Designing an antibody Fv against a Microbacterium DUF3263 domain-containing protein

How do you grip a surface where charged and greasy groups sit side by side? Our target, a DUF3263 domain-containing protein from Microbacterium, presents a mostly helical site in which aspartates and glutamates lie among alanines, a leucine, a histidine and a tryptophan. Covering the nonpolar groups is generally favorable, but taking water away from the acids beside them has a price.

Here is the target: MPLTDRDRAILDFEAEWRRHAGAKEEAIRADLALSPARYYQLLGRLIDTTEAQEHDPMLVKRLRRVRDERLATQSRHASPR

And here is our starting Fv: VH: QVQLLESGAELARPGASVKLSCKASGYTFSTYAMQWVRQRPGQGLEWIGAILPFNGIIRYSQKFKGKATLTADTSSSTASMQLSSLASEDSAVYYCARITSLSGYWGQGTSVTVSS VL: DIQMTQSPSSLSASLGGKVTITCKANQDISKLVAWYQHKPGKGPRLLIYYTSNLGSGISSRFSGSGSGRDYSFSISNLEPEDAATYYCLQDYSAIRTFGGGTKLEIK

Structure prediction before any mutation:
Amino acid sequence: MPLTDRDRAILDFEAEWRRHAGAKEEAIRADLALSPARYYQLLGRLIDTTEAQEHDPMLVKRLRRVRDERLATQSRHASPR
Amino acid sequence: QVQLLESGAELARPGASVKLSCKASGYTFSTYAMQWVRQRPGQGLEWIGAILPFNGIIRYSQKFKGKATLTADTSSSTASMQLSSLASEDSAVYYCARITSLSGYWGQGTSVTVSS
Amino acid sequence: DIQMTQSPSSLSASLGGKVTITCKANQDISKLVAWYQHKPGKGPRLLIYYTSNLGSGISSRFSGSGSGRDYSFSISNLEPEDAATYYCLQDYSAIRTFGGGTKLEIK
């Protein structure tokens, strides 16, 4: 399915905000009119789609890598044996 | 590159209405809010309102509720503001702007003159 | 609506000098403040966003800082082209608000 305009807005916002700590949740509400919870729910589904990868391949690659590294670190830490 | 091209100068009588337009290019029009700002002669910038085209959410400064009406047409990438019940204090330069928490792109401004 | 109190309303400074302008919000705005330059006959120009980040193509002579309610903007090594009116803008709310502006003259 083609990306909706909301989908594109979420991906472009994420690409712009990746380097800013703190006020992102306020900006999500102000600029996108979404709750942060809804934003992250939608983003989480988007990064696994081919359409999002075609839209911003470097963003999607980075977000997938960060998720995968977080899971790998948790697995090593959670199994100290 | 982002460009915002505003409609031409307006001359109106008190009590009339005018509609200002702002044509956007260089980005996906529907994914960013379009905002409107005015400057009266000798005064500072006043924020009027914003419209987010992908969901139609509109916000107004309290001062401009009932004065301004914002619309957007995604098919022509054009945002519009109608000003109603014009009075002399509505004489100003009106700007459209694409403003986010991280950016701001502005049109050249449209002069509105209200005279009797 | 969030109120932004900007000071001073005007100031005059010499070439090569430095000026500092302040804005105070009536609530915490989480560093969501931008600074604009406005010259007659042109649209405003974004200088600083998110308190301290330079806008695209903006000289590092411009700088910003602050937190909470209190924010500052500075121009160093003043040039004649810096004569303009400067505004803070809060980005915390979708209903945005400008400060009252500061007119800078270069003597």
């Amino acid at each position: 399915m083609p990306l909706t305009d909301r989908d594109r807005a979420i991906l472009d916002f994420e690409a712009e905000w990746r380097r800013h700590a703190g006020a992102k949740e306020e900006a999500i509400r102000a600029d996108l009119a979404l709750s942060p919870a809804r934003y992250y729910q939608l983003l989480g589904r988007l990064i696994d789609t081919t359409e999002a990868q075609e839209h911003d391949p470097m963003l999607v690659k980075r977000l997938r890598r960060v998720r995968d590294e977080r899971l790998a670190t948790q697995s090593r830490h959670a199994s100290p044996r | 590159q982002v460009q915002l091209l505003e409609s031409g100068a307006e001359l109106a009588r008190p009590g009339a209405s005018v509609k200002l337009s702002c044509k956007a290019s260089g980005y996906t029009f529907s994914t960013y809010a379009m905002q409107w700002v005015r400057q009266r002669p000798g005064q500072g910038l006043e924020w009027i309102g914003a419209i987010l085209p992908f969901n139609g959410i509109i916000r107004y400064s309290q001062k401009f509720k009932g004065k301004a009406t914002l619309t957007a047409d995604t098919s022509s990438s054009t945002a519009s503001m109608q000003l109603s019940s014009l009075a002399s204090e509505d004489s100003a330069v009106y700007y459209c702007a694409r403003i986010t928490s991280l950016s701001g792109y502005w049109g050249q401004g449209t002069s509105v003159t209200v005279s009797s | 609506d969030i109120q932004m109190t900007q000071s001073p309303s005007s100031l005059s400074a010499s070439l090569g000098g430095k000026v500092t302008i302040t804005c105070k919000a009536n609530q915490d705005i989480s560093k969501l403040v931008a600074w604009y330059q406005h010259k007659p006959g042109k649209g405003p120009r974004l200088l600083i966003y998110y308190t301290s980040n330079l806008g695209s193509g903006i000289s590092s002579r411009f700088s910003g800082s602050g937190s909470g309610r209190d924010y500052s903007f500075s121009i160093s090594n003043l040039e004649p082209e810096d004569a303009a009116t400067y505004y803070c803008l809060q980005d915390y709310s979708a209903i945005r608000t400008f400060g009252g502006g500061t007119k800078l003259e270069i003597k």

None of these binders has been made or tested, so every structure and binding effect is a prediction. I mark the binder's heavy and light chains with H: and L:, and a residue without a prefix, such as H20 or L32, belongs to the target. Numbering is sequential along each chain. Each variant is built on the running best, which at first is the starting design.

1. We begin with H:S101A and L:Y92W. The serine, in CDR-H3, hydrogen-bonds to D31 through both backbone and side chain, while the tyrosine, in CDR-L3, rests against E26. For this pair, the model expects binding to rise, and we carry both forward. Alanine keeps the backbone bond and tryptophan stays on E26, though L:L32 loses touch with W17. The serine hydroxyl seems dispensable, and the larger ring may cover E26 better, but we cannot divide the credit.

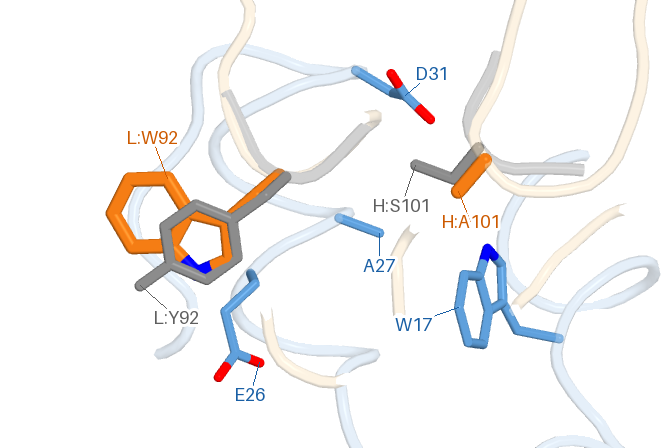
H:S101A and L:Y92W, with old side chains in gray, new ones in orange, and target residues W17, E26, A27 and D31 in blue. Throughout, dashed lines are the polar contacts of just the one model drawn; the text goes by what most predictions agree on, which may be fewer bonds.

2. Next comes H:L102T, at a CDR-H3 leucine that lies against E16, W17 and H20. In the modelled complex, this replacement sharply reduces affinity. No reliable binding arrangement emerges, so I have no new contacts to describe. Threonine is shorter and more polar, and probably cannot cover those rings as leucine does.

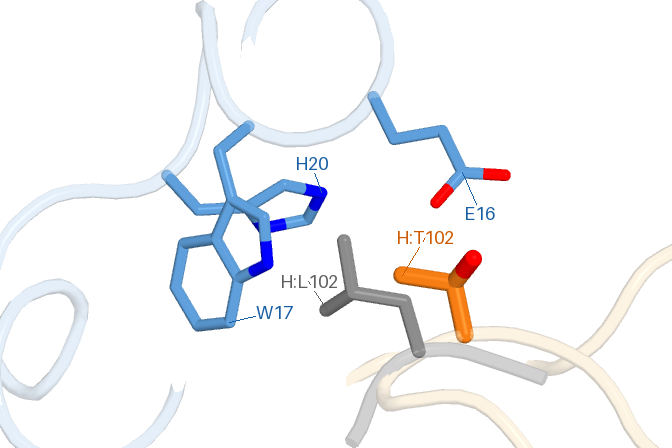
H:L102T laid onto the earlier design's pose, beside target E16, W17 and H20.

3. Now we combine H:S30K with H:L102T. The CDR-H1 serine touches and hydrogen-bonds to D5, and the leucine meets E16, W17 and H20. When both replacements enter the running best, predicted binding declines steeply. Again the binder cannot be placed with confidence. Whatever lysine might offer the acidic D5, it does not rescue a design carrying this threonine.

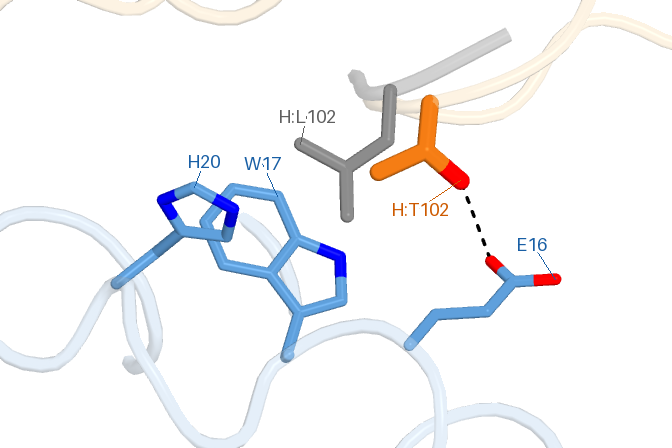
The H:L102T replacement with target E16, W17 and H20.

4. Over in CDR-L2, we try L:Y50W. The tyrosine contacts H20 and A23 and hydrogen-bonds to the backbone of A21. This variant is computed to bind much less strongly than the running best. Tryptophan still touches H20, but now lies along A21 and G22, without the hydrogen bond or the A23 contact. My reading is that the bulkier ring fits poorly against this target loop.

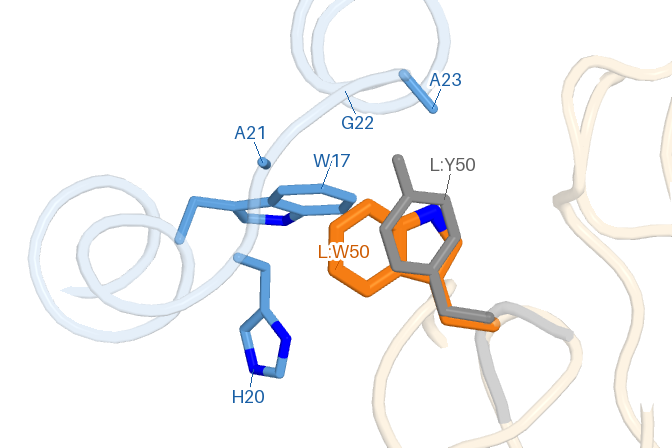
L:Y50W among target W17, H20, A21, G22 and A23.

5. What about L:R96K, at the CDR-L3 arginine that forms a salt bridge with D31? Swapping in lysine is expected to leave a far weaker binder. The salt bridge survives, while L:Y50 loses its bond to A21, and these contacts do not readily explain so large a drop. Perhaps arginine's broad, flat guanidinium group fits here in a way that charge alone cannot reproduce.

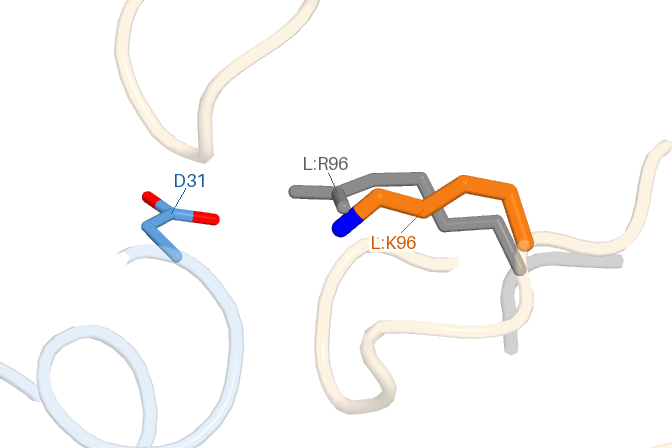
L:R96K beside target D31.

6. Here we pair H:L52K with L:N53Y. The leucine, in CDR-H2, sits against the target's L32, and the asparagine, in CDR-L2, only grazes H20. With these replacements, the complex is predicted to form far less readily. Its geometry is uncertain. Putting a charge into a contact between leucines could be costly, but so could the added tyrosine.

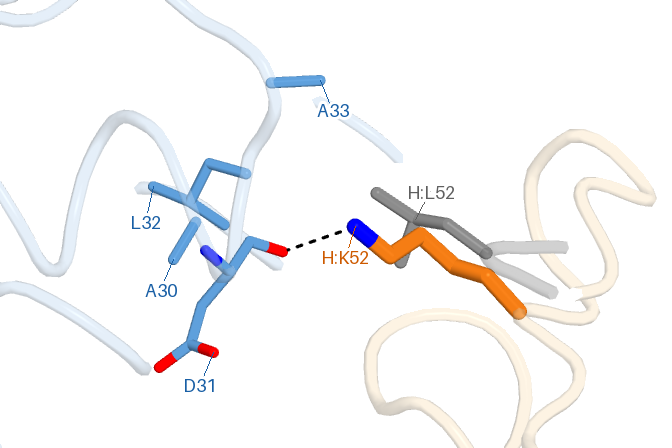
H:L52K near target A30, D31, L32 and A33.

7. Back in CDR-H3, we make H:A101I and H:L102M. The alanine's backbone bonds to D31, and the leucine covers E16, W17 and H20. The model expects binding to fall a long way, and it offers no dependable structure. A branched isoleucine may crowd the loop, or flexible methionine may fit less snugly than leucine; this pair cannot tell us which.

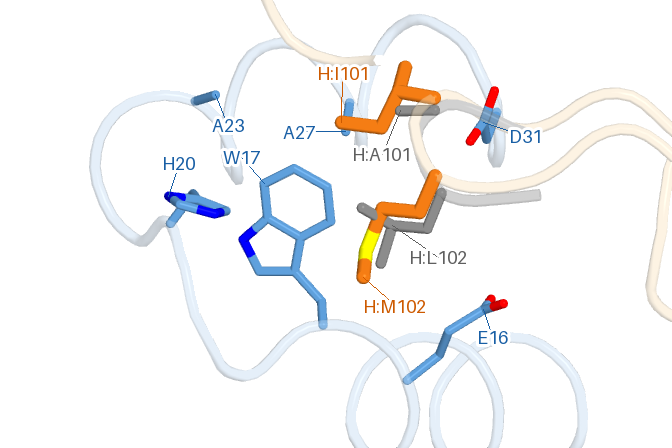
H:A101I and H:L102M with target E16, W17, H20, A23, A27 and D31.

8. Consider H:L52I together with H:I99V. The leucine contacts the target's L32, while the isoleucine, in CDR-H3, just brushes D31. In the computed complex, this is a strongly affinity-reducing change. There is no trustworthy placement from which to read contacts. Both side chains remain hydrophobic, so I suspect that shape matters at one or both positions, possibly for supporting the loops.

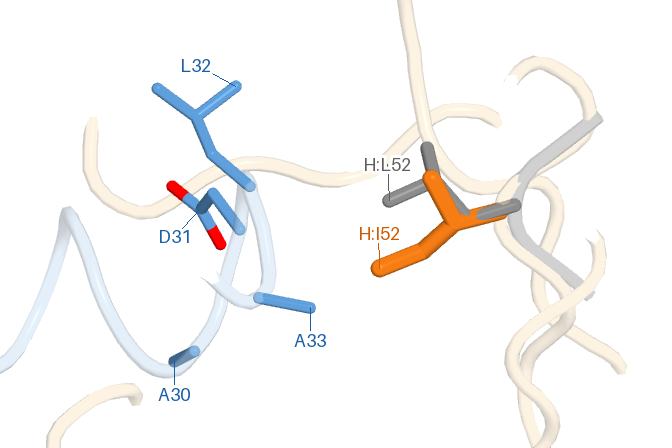
H:L52I near target A30, D31, L32 and A33.

9. In CDR-L1 we try L:L32I, where the binder's leucine touches A23. When isoleucine goes into the running best, modelled binding declines sharply. The A23 contact remains, but over on the heavy chain H:Y32 loses a hydrogen bond to E16. Moving the branch toward the backbone may shift how the whole Fv sits.

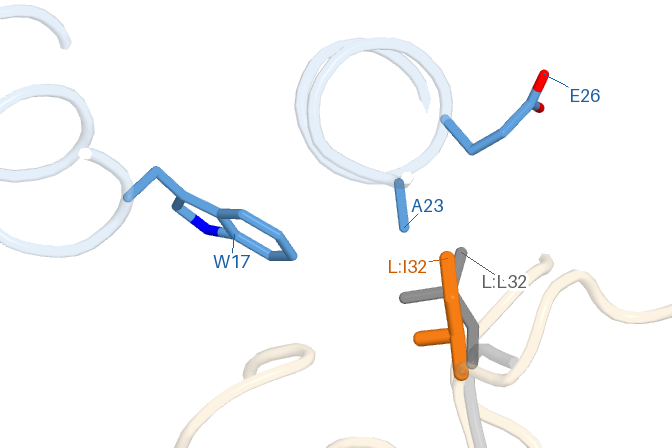
L:L32I with target W17, A23 and E26.

10. Now take H:S30G and H:L52R, replacing the serine that bonds to D5 and the leucine that meets the target's L32. The variant is predicted to bind less strongly than the running best. Glycine hardly reaches D5. Arginine keeps the L32 contact and hydrogen-bonds to the backbones of A30 and D31, while H:T31 gains contact with D5 and L:Y50 with W17. Those gains may be outweighed by a looser CDR-H1 or by the cost of partly burying a charge.

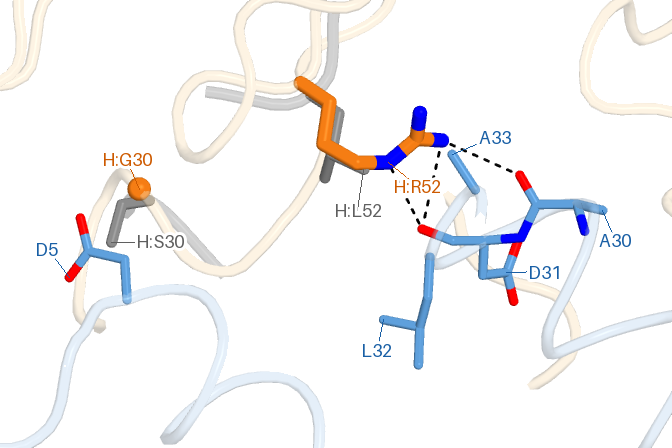
H:L52R and H:S30G with target D5, A30, D31, L32 and A33.

11. We turn to neighbors in CDR-H1, with H:T31S and H:Y32S. The threonine lies against R8 and A9, and the tyrosine touches and hydrogen-bonds to E16. Swapping in the serines is expected to leave about as good a binder, and we keep the running best unchanged. H:S31 retains only A9, H:S32 makes no lasting contact, and L:Y50 loses its bond to A21. The contacts do not explain why these losses cost so little.

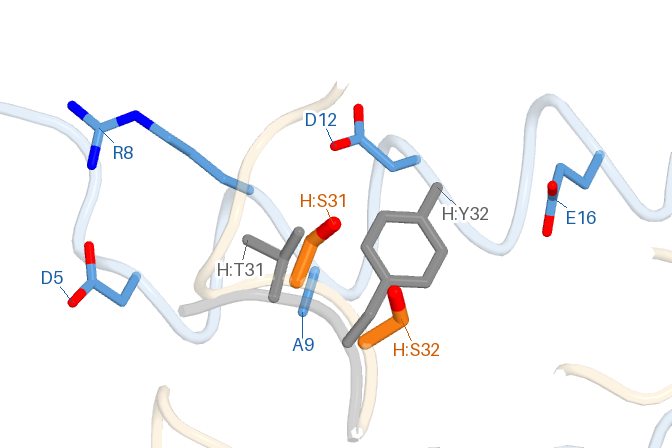
H:T31S and H:Y32S with target D5, R8, A9, D12 and E16.

12. In the same loop we make H:S30P, at the serine that touches and hydrogen-bonds to D5. With proline there, the complex is predicted to form more readily, and this becomes the running best. Proline rests against D5 without the hydrogen bond. Its ring restricts the backbone, so it may hold the loop in a useful shape, which could be worth more than a bond that water can also supply.

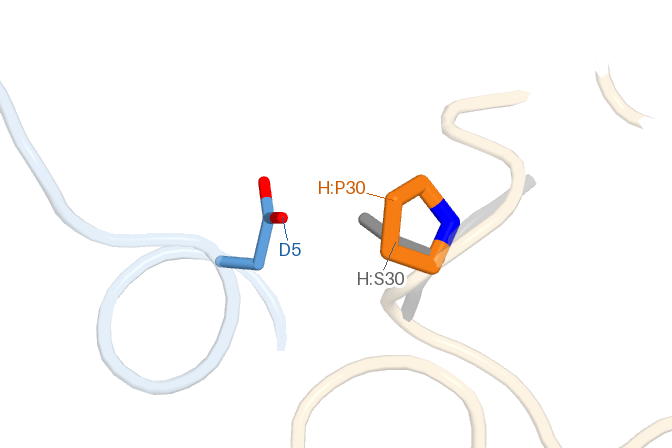
H:S30P beside target D5.

13. With that proline in place, we try H:Y32G, at the tyrosine that bonds to E16. Here the model expects binding to fall heavily. Glycine has no stable contact with the target, and H:T31 lets go of R8 while H:L102 lets go of H20. Since serine was tolerated here in variant 11, losing the ring may not be the whole story; glycine's flexibility may unsettle its surroundings.

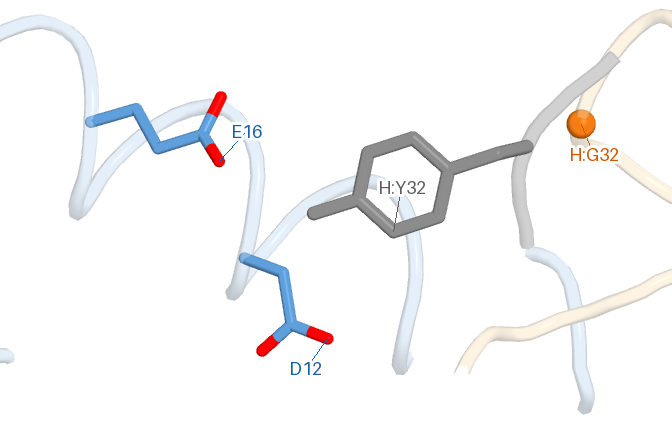
H:Y32G with target D12 and E16.

14. Next is L:D91N, at a CDR-L3 aspartate that only skims A30. In the modelled complex, this replacement enhances affinity, and we carry it forward. Asparagine's contact with A30 is just as faint, so direct contacts do not explain the gain. One plausible reason is electrostatic: we have removed a negative charge from a binder facing acids such as E26 and D31.

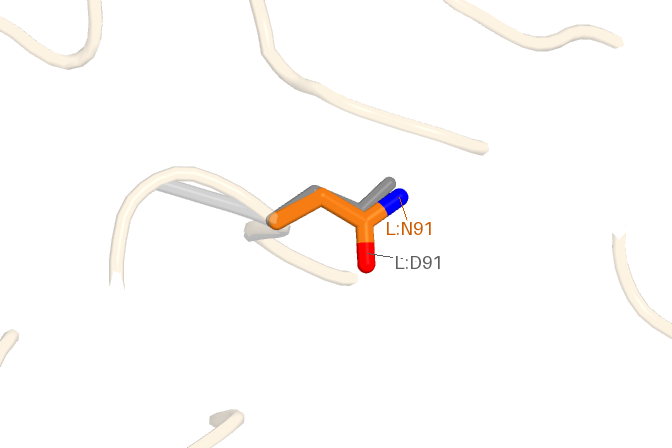
L:D91N, with no target residue close enough to be drawn.

15. We return to CDR-H3 for H:I99T and H:L102G. The isoleucine has a glancing contact with D31, and the leucine lies on E16, W17 and H20. When these enter the running best, computed binding declines greatly, and the binder's position becomes uncertain. Removing the leucine side chain is a likely cause, given variant 2, although H:I99T may contribute.

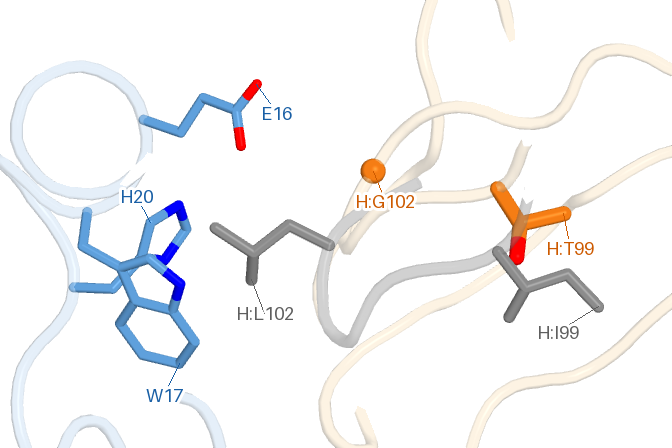
H:L102G and H:I99T laid onto the earlier design's pose, with target E16, W17 and H20.

16. What if we make H:L102R, at that same contact with E16, W17 and H20? The variant is predicted to bind less strongly than the running best. Arginine lies against E16 and W17 and bonds to the E16 backbone, but gives up H20. The hydrogen bonds from L:S30 to E26 and from L:Y50 to A21 also disappear. Its long carbon stem probably substitutes for leucine only in part.

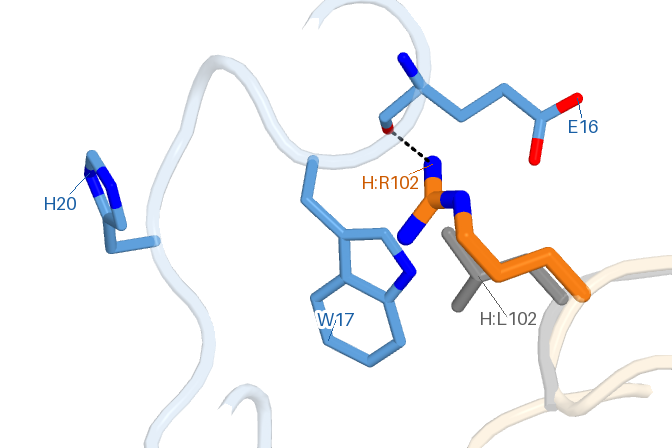
H:L102R with target E16, W17 and H20.

17. Now L:Y50I replaces the tyrosine that touches H20 and A23 and bonds to the A21 backbone. Swapping in isoleucine is expected to leave a roughly equal binder, so the tyrosine stays. Isoleucine contacts W17 instead, and L:L32 picks up E26. The new packing may offset what is lost, which suggests that tryptophan's trouble here was more its bulk than the missing bond.

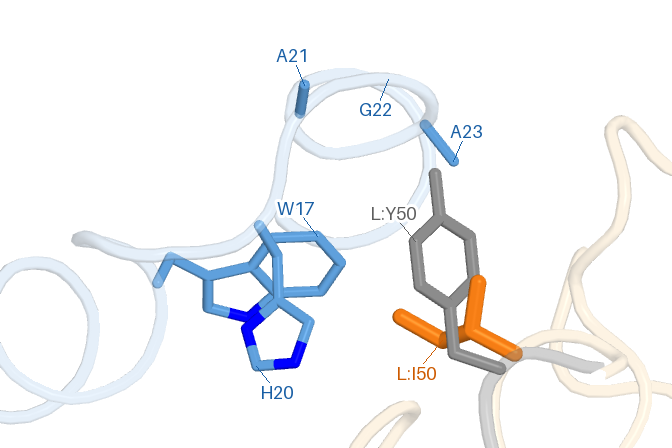
L:Y50I among target W17, H20, A21, G22 and A23.

18. With H:Y32F, we change the tyrosine that rests on E16 and hydrogen-bonds to it. Upon this replacement, the complex is predicted to form less readily. Phenylalanine leaves E16 and only brushes D12, and H:T100 loses contact with D31. A ring beside these acids seems to need its hydroxyl. The small, polar serine of variant 11 may avoid that problem, though it came with another replacement.

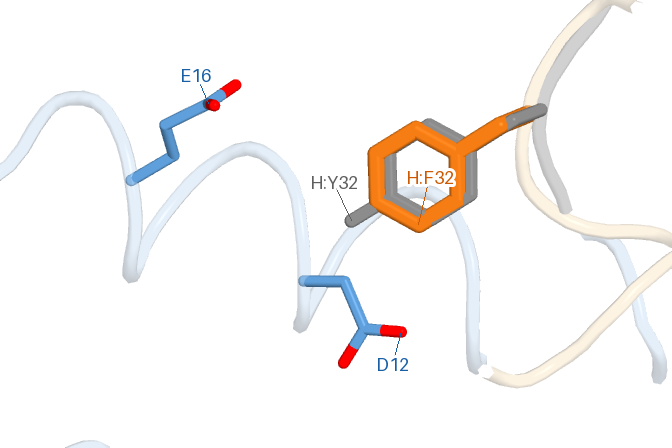
H:Y32F with target D12 and E16.

Our best design overall is therefore variant 14, carrying H:S30P, H:S101A, L:D91N and L:Y92W. It is predicted to bind far better than the starting design, and its interface is modelled with confidence.

Here is its sequence: VH: QVQLLESGAELARPGASVKLSCKASGYTFPTYAMQWVRQRPGQGLEWIGAILPFNGIIRYSQKFKGKATLTADTSSSTASMQLSSLASEDSAVYYCARITALSGYWGQGTSVTVSS VL: DIQMTQSPSSLSASLGGKVTITCKANQDISKLVAWYQHKPGKGPRLLIYYTSNLGSGISSRFSGSGSGRDYSFSISNLEPEDAATYYCLQNWSAIRTFGGGTKLEIK

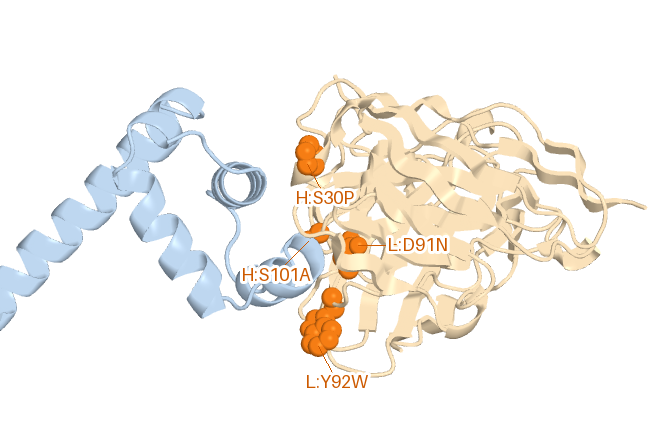
The whole final complex, with the target in pale blue, the binder in pale orange, and side chains that differ from the start as orange spheres.

So what does this target want? At the center, the predictions favor a leucine at H:102 to cover E16, W17 and H20. They favor meeting D31 with an arginine at L:96 and the backbone of a small residue at H:101. Alanine there and tryptophan at L:92, against E26, are supported as a pair. They also favor proline at H:30 beside D5, and neutral asparagine over aspartate at L:91.

Around those positions, the predictions support keeping tyrosine at H:32 for E16 and leucine at L:32 for A23. Leucine at H:52, against the target's L32, also looks worth keeping, although it was only ever replaced alongside something else. H:F54 contacts D5, R6, A9 and L32 but was never varied, and L:50 accepts either tyrosine or isoleucine.

The predictions discourage a short or charged side chain at H:102, glycine or phenylalanine at H:32, and tryptophan at L:50. They also warn against assuming that similar residues are interchangeable: lysine at L:96 and isoleucine at L:32 each keep the local contact, yet each is expected to weaken binding greatly.